Mutating a nanobody against a filarial PDZ domain

The target was a PDZ domain-containing protein from Filarioidea, the filarial worms, and the sequence used may cover just one domain of it. The site combined strand residues, a helical stretch rich in glutamate and some neighbouring loops. All structures and binding effects described here came from prediction, and none was measured in a lab.

Target sequence: MTNVPKPRLCRLRKRDPTEEFGFNLHAEKNRGHFVGAVDKNGIGERAGLQMGQRIVGVNGQLIYPSTAHKEVVSLIKKNPLRTELLVASEEIDQWYTENHMEYSFDRVDLYNFENGSSVYEAKQQFNCKFGHRTTETSRKIS

Starting nanobody: QVQLVESGGGLVQPGRSLRLSCAASGYTETPLYMAWYRQAPGKQRELVASIWSSGSTNYADSVKGRFTISRDNGKNTVYLQMNSLKPEDTAVYYCNVGFRKYWGQGTQVTVSS

Folding the sequences together gives this model.
């Protein structure tokens, strides 16, 4: 083991409360919470979210497979204008599982979108038809 | 190496049915997410249906009520039952595993009189 892979820290920020973060939260019982559909050119995509990433932390708090779906939603929505997601690709999450390691906010790959390479007024969600709005399986995060 | 093997495409008359299959090999665990996409001539590839390992599904509006996606987690295989086929369903159908990471080579479905 020569290098510990780092999950990505994604910082999502709205300009005002009418915007949407632009991703769906998907829960899989006993496997965790995952980024579902991500709006093209939305806040989530620009912050580095990709479909299939496991959410392993929110706002400095670690998220486990046993964490209740409602708790994860509440943490993401705690501040109406911003949220900070620690996410792991399938490959990274498999590495952590196989090596019996816990995630930490001290070992992250900070994804930096704020430097304005695409300072872009986010549109409202273009395509919401793929998001489930159930409390048990999937929820659009806005 | 992950390999996807598709089958079940063909030429059929409108109103008939086809069943597509795609077996994923080279995975050590059940794939979390499997999907079918299609691409008609001159159009962008579009999601047709998807299914998570829990069984949660999504469908494109144009196929709801006619197509059913299913999976066999013991075989890492995804299926697409396509009923009441229409000429506008004509496309190359692609199997997808790993959230757009792995793709099959595609199977042609042609619906014409």
């Amino acid at each position: 083991m020569t290098n510990v892979p780092k999950p990505r820290l994604c910082r999502l920020r709205k300009r005002d409360p009418t915007e949407e973060f632009g991703f769906n939260l998907h829960a899989e019982k006993n496997r965790g919470h995952f980024v579902g559909a991500v709006d093209k050119n939305g806040i989530g995509e620009r912050a580095g979210l990709q479909m299939g990433q496991r959410i392993v932390g929110v706002n400095g708090q670690l998220i486990y497979p046993s964490t209740a779906h409602k708790e994860v939603v509440s943490l993401i929505k705690k501040n109406p204008l911003r949220t900070e997601l620690l996410v792991a690709s399938e490959e990274i999450d498999q590495w952590y599982t196989e090596n019996h390691m816990e995630y930490s906010f001290d070992r992250v790959d900070l994804y930096n979108f704020e430097n304005g390479s695409s300072v872009y007024e986010a549109k409202q969600q273009f395509n919401c038809k793929f998001g489930h709005r159930t409390t048990e399986t999937s929820r659009k995060i806005s | 190496q992950v390999q996807l093997v598709e089958s079940g495409g063909g030429l059929v008359q409108p109103g008939r049915s086809l069943r597509l299959s795609c077996a994923a090999s080279g995975y050590t665990e059940t794939p979390l997410y499997m999907a079918w996409y299609r691409q008609a001539p001159g159009k962008q590839r579009e999601l047709v249906a998807s299914i998570w390992s829990s069984g949660s599904t999504n469908y494109a509006d144009s196929v709801k009520g006619r197509f059913t996606i299913s999976r066999d987690n013991g075989k890492n295989t995804v299926y697409l039952q396509m009923n009441s086929l229409k000429p506008e369903d004509t496309a190359v159908y692609y199997c997808n595993v790993g959230f757009r990471k792995y793709w099959g080579q595609g199977t042609q479905v042609t619906v014409s009189s």

Numbering ran sequentially along each chain, with no antibody scheme. On the target, the strands supplied His26, Glu28, Arg31, Phe34, Val35 and Gly52, the helical part Glu90, Glu91, Gln94 and Glu98, and the loops Met51, His132, Thr135 and Thr137.

In the starting nanobody's CDR1, Leu32 rested against target Glu28, Arg31 and Phe34, and Tyr33 against Met51. In CDR2, Trp52 covered target His26, Glu28 and Phe34, while Ser53 and Ser54 hydrogen bonded to Glu28, with Ser53 also reaching Arg31. In CDR3, Phe99 lay over target Met51 and Gly52, and Lys101 formed a salt bridge with Glu91. Each candidate was made from, and compared with, the best design so far, which I call the baseline.

What T30D, W52V and T57A produced together was far weaker predicted binding. The nanobody could no longer be placed reliably. Its Thr30 had only grazed target Arg31 and its Thr57 had no lasting contact, so the likeliest cause was trading the broad Trp52 ring for a valine too small to span target His26, Glu28 and Phe34.

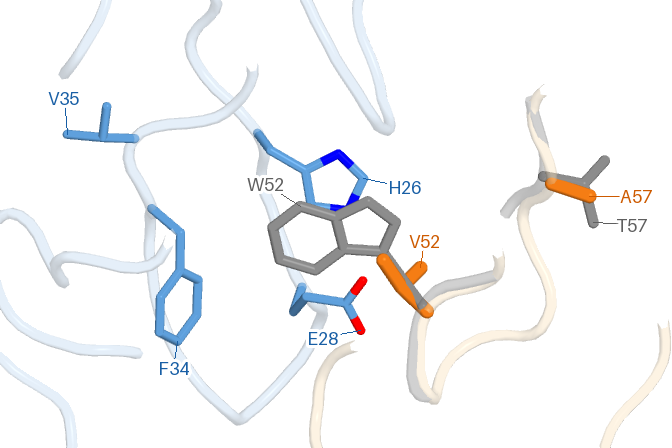
W52V and T57A overlaid on the baseline pose near target His26, Glu28 and Phe34, with old side chains gray, new ones orange and target residues blue. In every panel, a dashed line is a polar contact in that particular model; the text goes by what most predictions agree on, which may be fewer bonds.

W52H, S54R and T57Y appeared to impair modelled binding severely, again leaving the position uncertain. Histidine kept a ring at binder position 52, but a smaller, more polar one. Arginine might seem a natural partner for target Glu28, yet Ser54 had bonded to that residue through both backbone and side chain, an arrangement a long side chain could have disturbed.

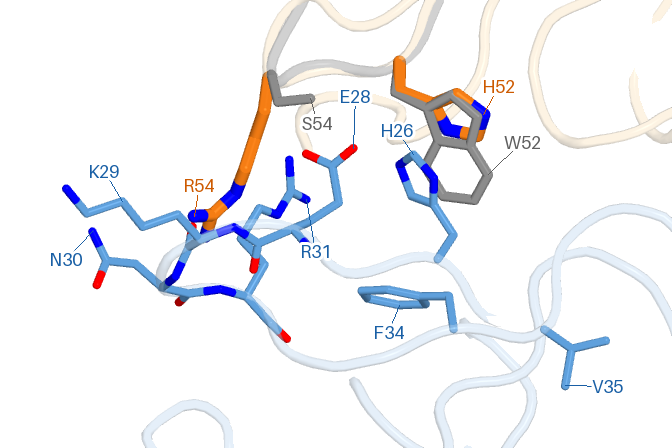
W52H and S54R overlaid on the baseline pose near target His26, Glu28, Arg31 and Phe34.

The T28S, F99I candidate was built from the baseline and was predicted to be the much weaker binder. No trustworthy complex emerged. Binder Thr28 had merely brushed target Gln94, which made Phe99 the stronger suspect. A flat ring can lie close over a glycine such as target Gly52, where branched isoleucine probably fitted poorly.

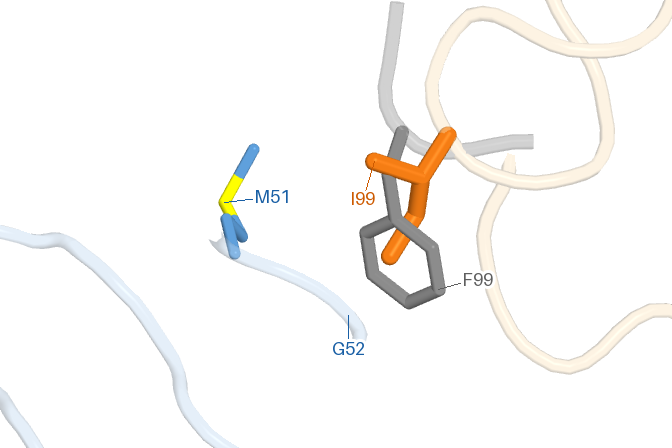
F99I beside target Met51 and Gly52.

Per the model, binding after S56A and F99G moved sharply downward, and the docking became unreliable. Binder Ser56 had been only in glancing contact with target His26 and Thr137. Glycine at 99 removed the whole side chain that covered target Met51 and Gly52 and made CDR3 more flexible, which seemed the greater loss.

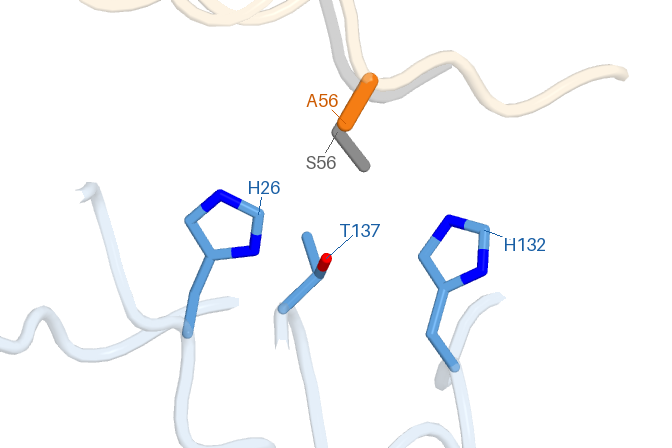
S56A overlaid on the baseline pose near target His26, His132 and Thr137.

What T28S with K101L produced was essentially unaltered predicted binding, so the baseline stayed. Binder Ser28 lost the faint contact with target Gln94, and Leu101 leaned against Glu91 in place of the salt bridge. The pose shifted and binder Tyr27 gained a hydrogen bond to target Glu90, perhaps in compensation. That T28S was tolerated here also pointed to F99I as the earlier problem.

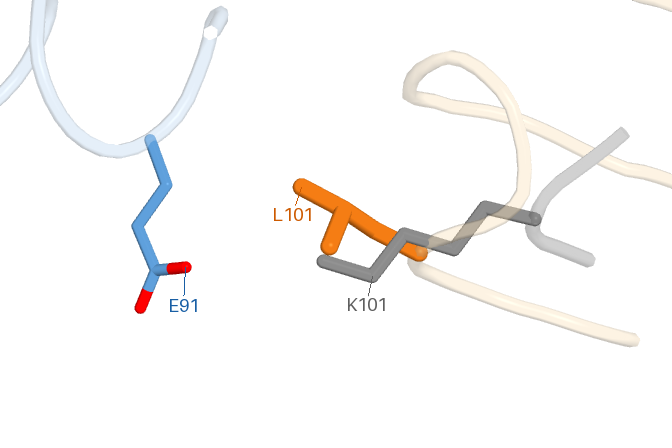
K101L beside target Glu91.

S53T and T57A appeared to have no real effect on modelled binding, and were not kept. In a shifted pose, binder Thr53 only skimmed target Glu28 and Arg31, where serine had hydrogen bonded, and Ala57 lightly met Thr134. The Ser53 bonds therefore looked dispensable, and T57A an unlikely cause of the first candidate's decline.

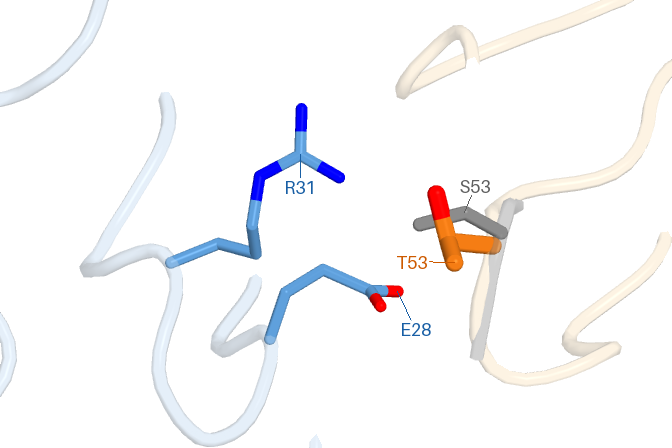
S53T beside target Glu28 and Arg31.

The T28D, S54T, K101E candidate came from the same baseline and was predicted to bind far more weakly, with no dependable placement. Binder Glu101 put a negative charge where lysine had paired with target Glu91, and Asp28 added another near the same acidic region. Repulsion was a reasonable explanation, though the extra methyl of Thr54 might also have crowded target Glu28.

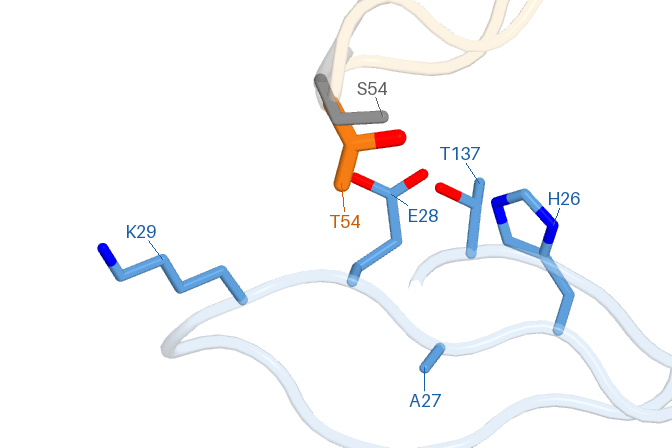
S54T overlaid on the baseline pose near target His26, Glu28 and Lys29.

Per the model, binding after T28R and E29Q moved upward, and this candidate became the baseline. Binder Arg28 formed a salt bridge with target Glu98, where threonine had just brushed Gln94. Gln29 stayed in light contact with target Arg31, as the glutamate had. The pose shifted, binder Tyr27 gained a hydrogen bond to target Glu90, and Ser53 lost its bond to Arg31. Both mutations made CDR1 more positive, which plausibly suited the nearby glutamates, but their shares could not be separated.

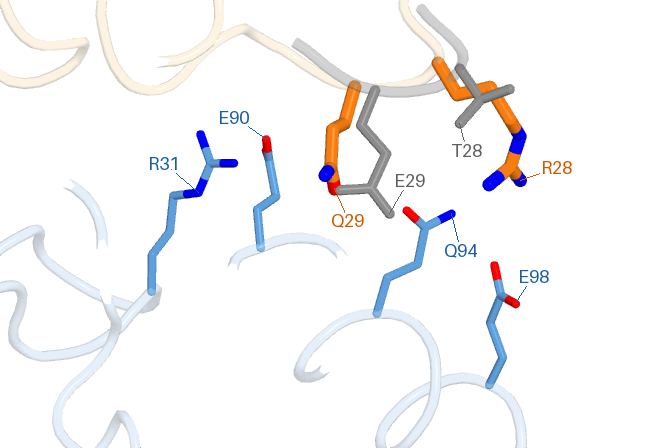
T28R and E29Q with target Arg31, Glu90, Gln94 and Glu98.

What Y27F and L32F produced was much weaker predicted binding, without a credible docked position. Binder Phe27 lacked the hydroxyl with which tyrosine could bond to target Glu90. Phe32 brought a larger, stiffer group into the space leucine had filled among target Glu28, Arg31 and Phe34. Either could have been responsible.

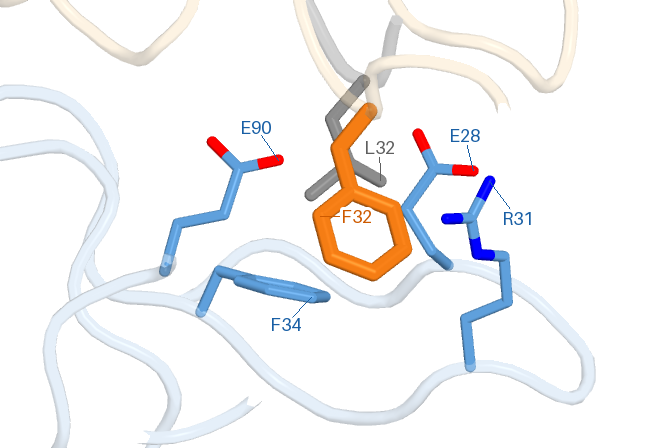
L32F among target Glu28, Arg31, Phe34 and Glu90.

Y27L and F99R appeared to impair modelled binding greatly, and the complex was again poorly defined. Binder Leu27 could not keep a side-chain hydrogen bond to target Glu90, and Arg99 placed a charge over the nonpolar Met51 and Gly52 patch. Whatever positive charge offered near the glutamates, it did not seem to replace an aromatic ring here.

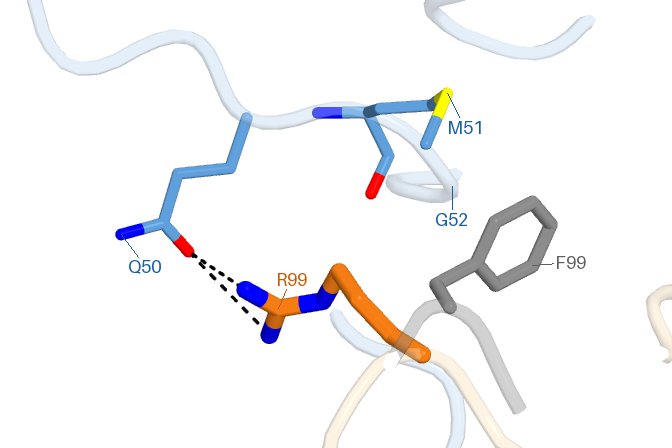
F99R beside target Gln50, Met51 and Gly52.

The T30N, L32F, F99L candidate was derived from the baseline and was predicted to be by far the weaker binder. Its placement was unresolved. In this baseline, binder Thr30 had made a backbone hydrogen bond to target Arg31, which asparagine could in principle have kept. Suspicion fell more on the added bulk at 32 and the missing ring at 99.

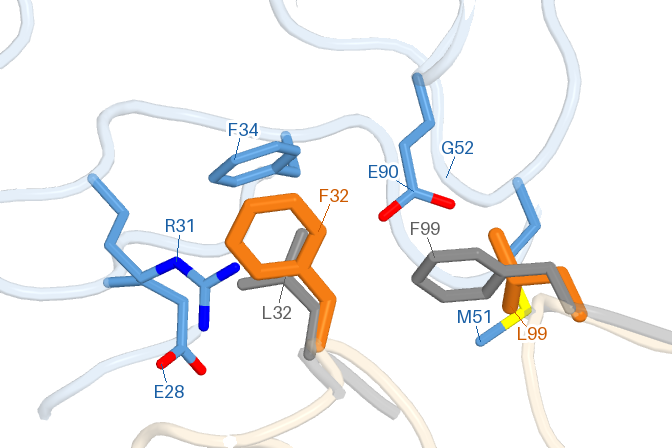
L32F and F99L overlaid on the baseline pose near target Arg31, Phe34, Met51 and Gly52.

Per the model, binding after R28Y and L32G dropped steeply, with no convincing arrangement of the two chains. Binder Tyr28 could not form the salt bridge to target Glu98, and Gly32 left nothing to fill the space beside Phe34. Alongside the L32F candidates, this suggested that position 32 favored a medium-sized side chain, although it was never mutated alone.

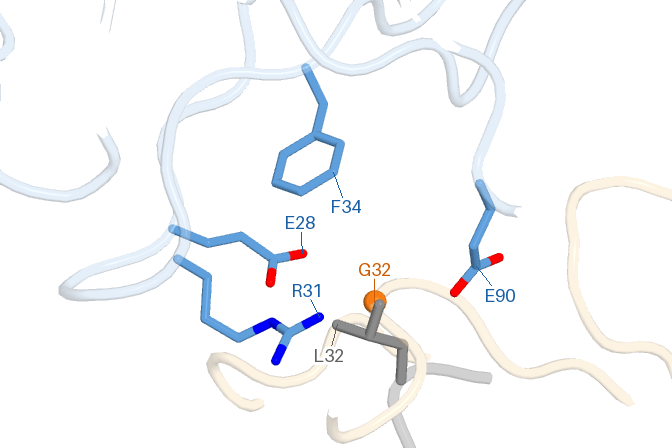
L32G among target Glu28, Arg31, Phe34 and Glu90.

What T30G, Y33Q and S53I produced was tighter predicted binding, and all three were carried into the new baseline. Binder Ile53 gave up the hydrogen bond to target Glu28 and settled against Arg31, whose long aliphatic stem can accept a hydrophobic neighbour. Gly30 lost the backbone bond to target Arg31 and lightly touched Glu90, while Gln33 kept only a trace of the Met51 contact.

As the pose shifted, binder Leu32 left target Glu28 and Arg31, stayed against Phe34 and gained a backbone hydrogen bond to Glu90. Glycine's flexibility may have let the loop rearrange, but no one mutation could be credited.

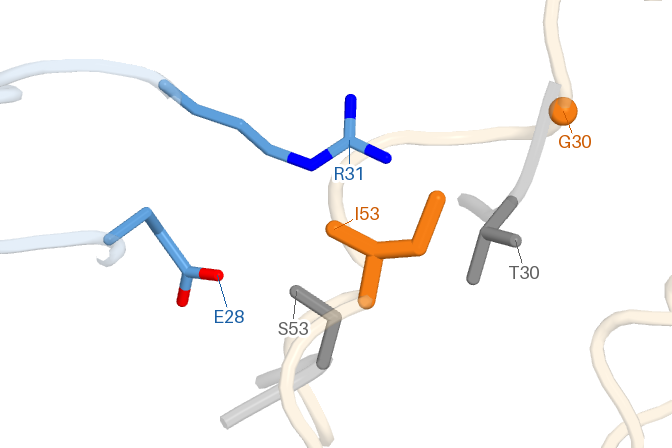
S53I and T30G with target Glu28 and Arg31.

Y27L, S56Y and F99Y appeared to impair modelled binding heavily, although this complex could still be placed. In a shifted pose, binder Leu27 lost what had become a slight contact with target Glu90. Tyr56 pressed against target His26 and Ser138, where serine had only grazed the surface, and Gln33 closed in on Met51. Tyr99 kept target Met51 but lost Gly52, so even an added hydroxyl may have been unwelcome there. The contacts did not fully explain so large a drop.

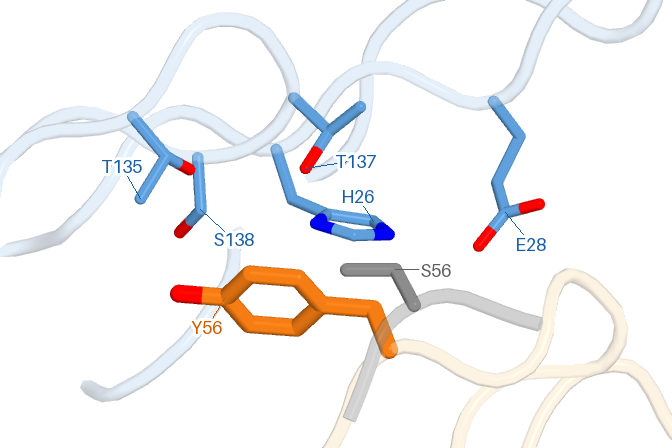
S56Y with target His26, Thr135, Thr137 and Ser138.

The R28S, G30T, Q33Y candidate was built from the baseline and was predicted to be neither stronger nor weaker, so it was not adopted. Binder Ser28 hydrogen bonded to target Gln94 in place of the Glu98 salt bridge. Thr30 made no lasting contact, Tyr33 returned to target Met51, and Leu32 lost its backbone bond to Glu90. Gains and losses may have cancelled. Since Ile53 remained while its two companion mutations were reversed, it looked the most likely source of their joint gain.

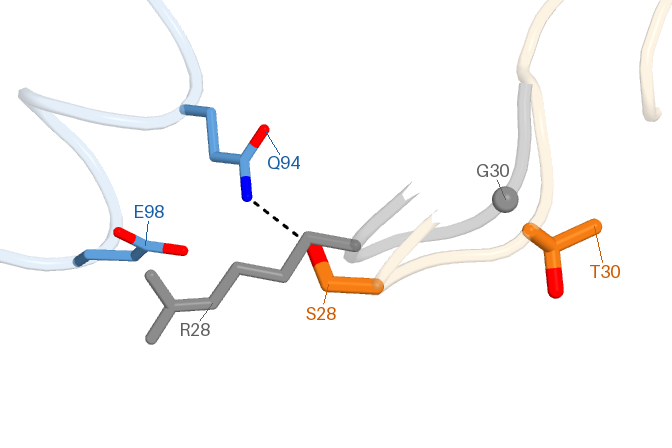
R28S and G30T with target Gln94 and Glu98.

Per the model, binding after Q29R and K101Y moved downward, plainly though not drastically. Binder Gln29 had been brushing target Gln94, whereas Arg29 sat close to the like charge of target Arg31. Tyr101 lost the Glu91 salt bridge and found no replacement, and in the shifted pose Ile53 came away from Arg31. Because losing that bridge had been tolerated with K101L, charge repulsion probably contributed.

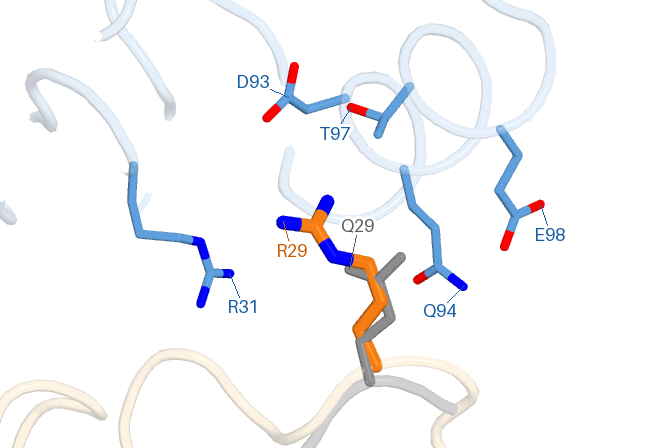
Q29R with target Arg31, Asp93, Gln94 and Glu98.

What G30N, P31R and W52S produced was far weaker predicted binding, with the nanobody's position left in doubt. Binder Gly30 and Pro31 had only skimmed target Glu90, but replacing a glycine and a proline could have reshaped CDR1. Ser52 also abandoned the broad contact with target His26, Glu28 and Phe34, repeating the pattern of the other Trp52 replacements.

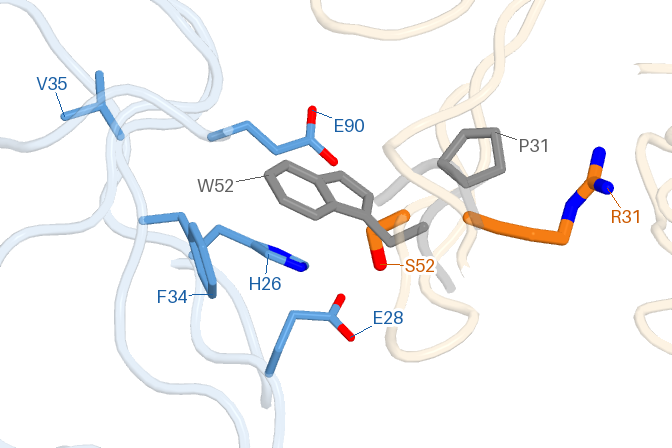
W52S and P31R overlaid on the baseline pose near target His26, Glu28, Phe34 and Glu90.

The best design overall carried T28R, E29Q, T30G, Y33Q and S53I. It was predicted to bind better than the starting nanobody, with moderate confidence in the modelled interface.

Final nanobody: QVQLVESGGGLVQPGRSLRLSCAASGYRQGPLQMAWYRQAPGKQRELVASIWISGSTNYADSVKGRFTISRDNGKNTVYLQMNSLKPEDTAVYYCNVGFRKYWGQGTQVTVSS

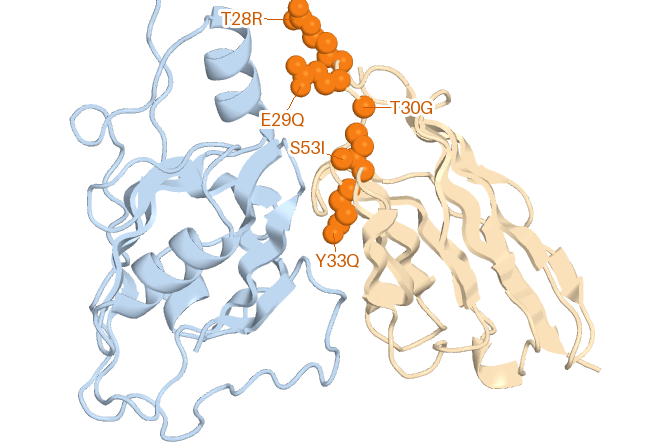
The whole final complex, with the target pale blue, the nanobody pale orange and the side chains that differ from the start as orange spheres.

For this target, the predictions favored a core of binder Trp52 across target His26, Glu28 and Phe34, Phe99 over Met51 and Gly52, a medium-sized Leu32 against Phe34, and a small Ser54 hydrogen bonding to Glu28. Every candidate that altered one of these fared far worse, though each carried other mutations too. Beside that core, they favored a hydrophobic Ile53 against target Arg31.

Toward the acidic helical region, the predictions favored binder Arg28 and Lys101, paired with target Glu98 and Glu91, although each bridge could be lost without an overall cost when other contacts changed. Neutral glutamine suited binder position 29, while 30 and 33 allowed some latitude. The things to avoid were acidic side chains facing those glutamates, a positive charge at 29 beside target Arg31, and changes to the size or shape of the core side chains.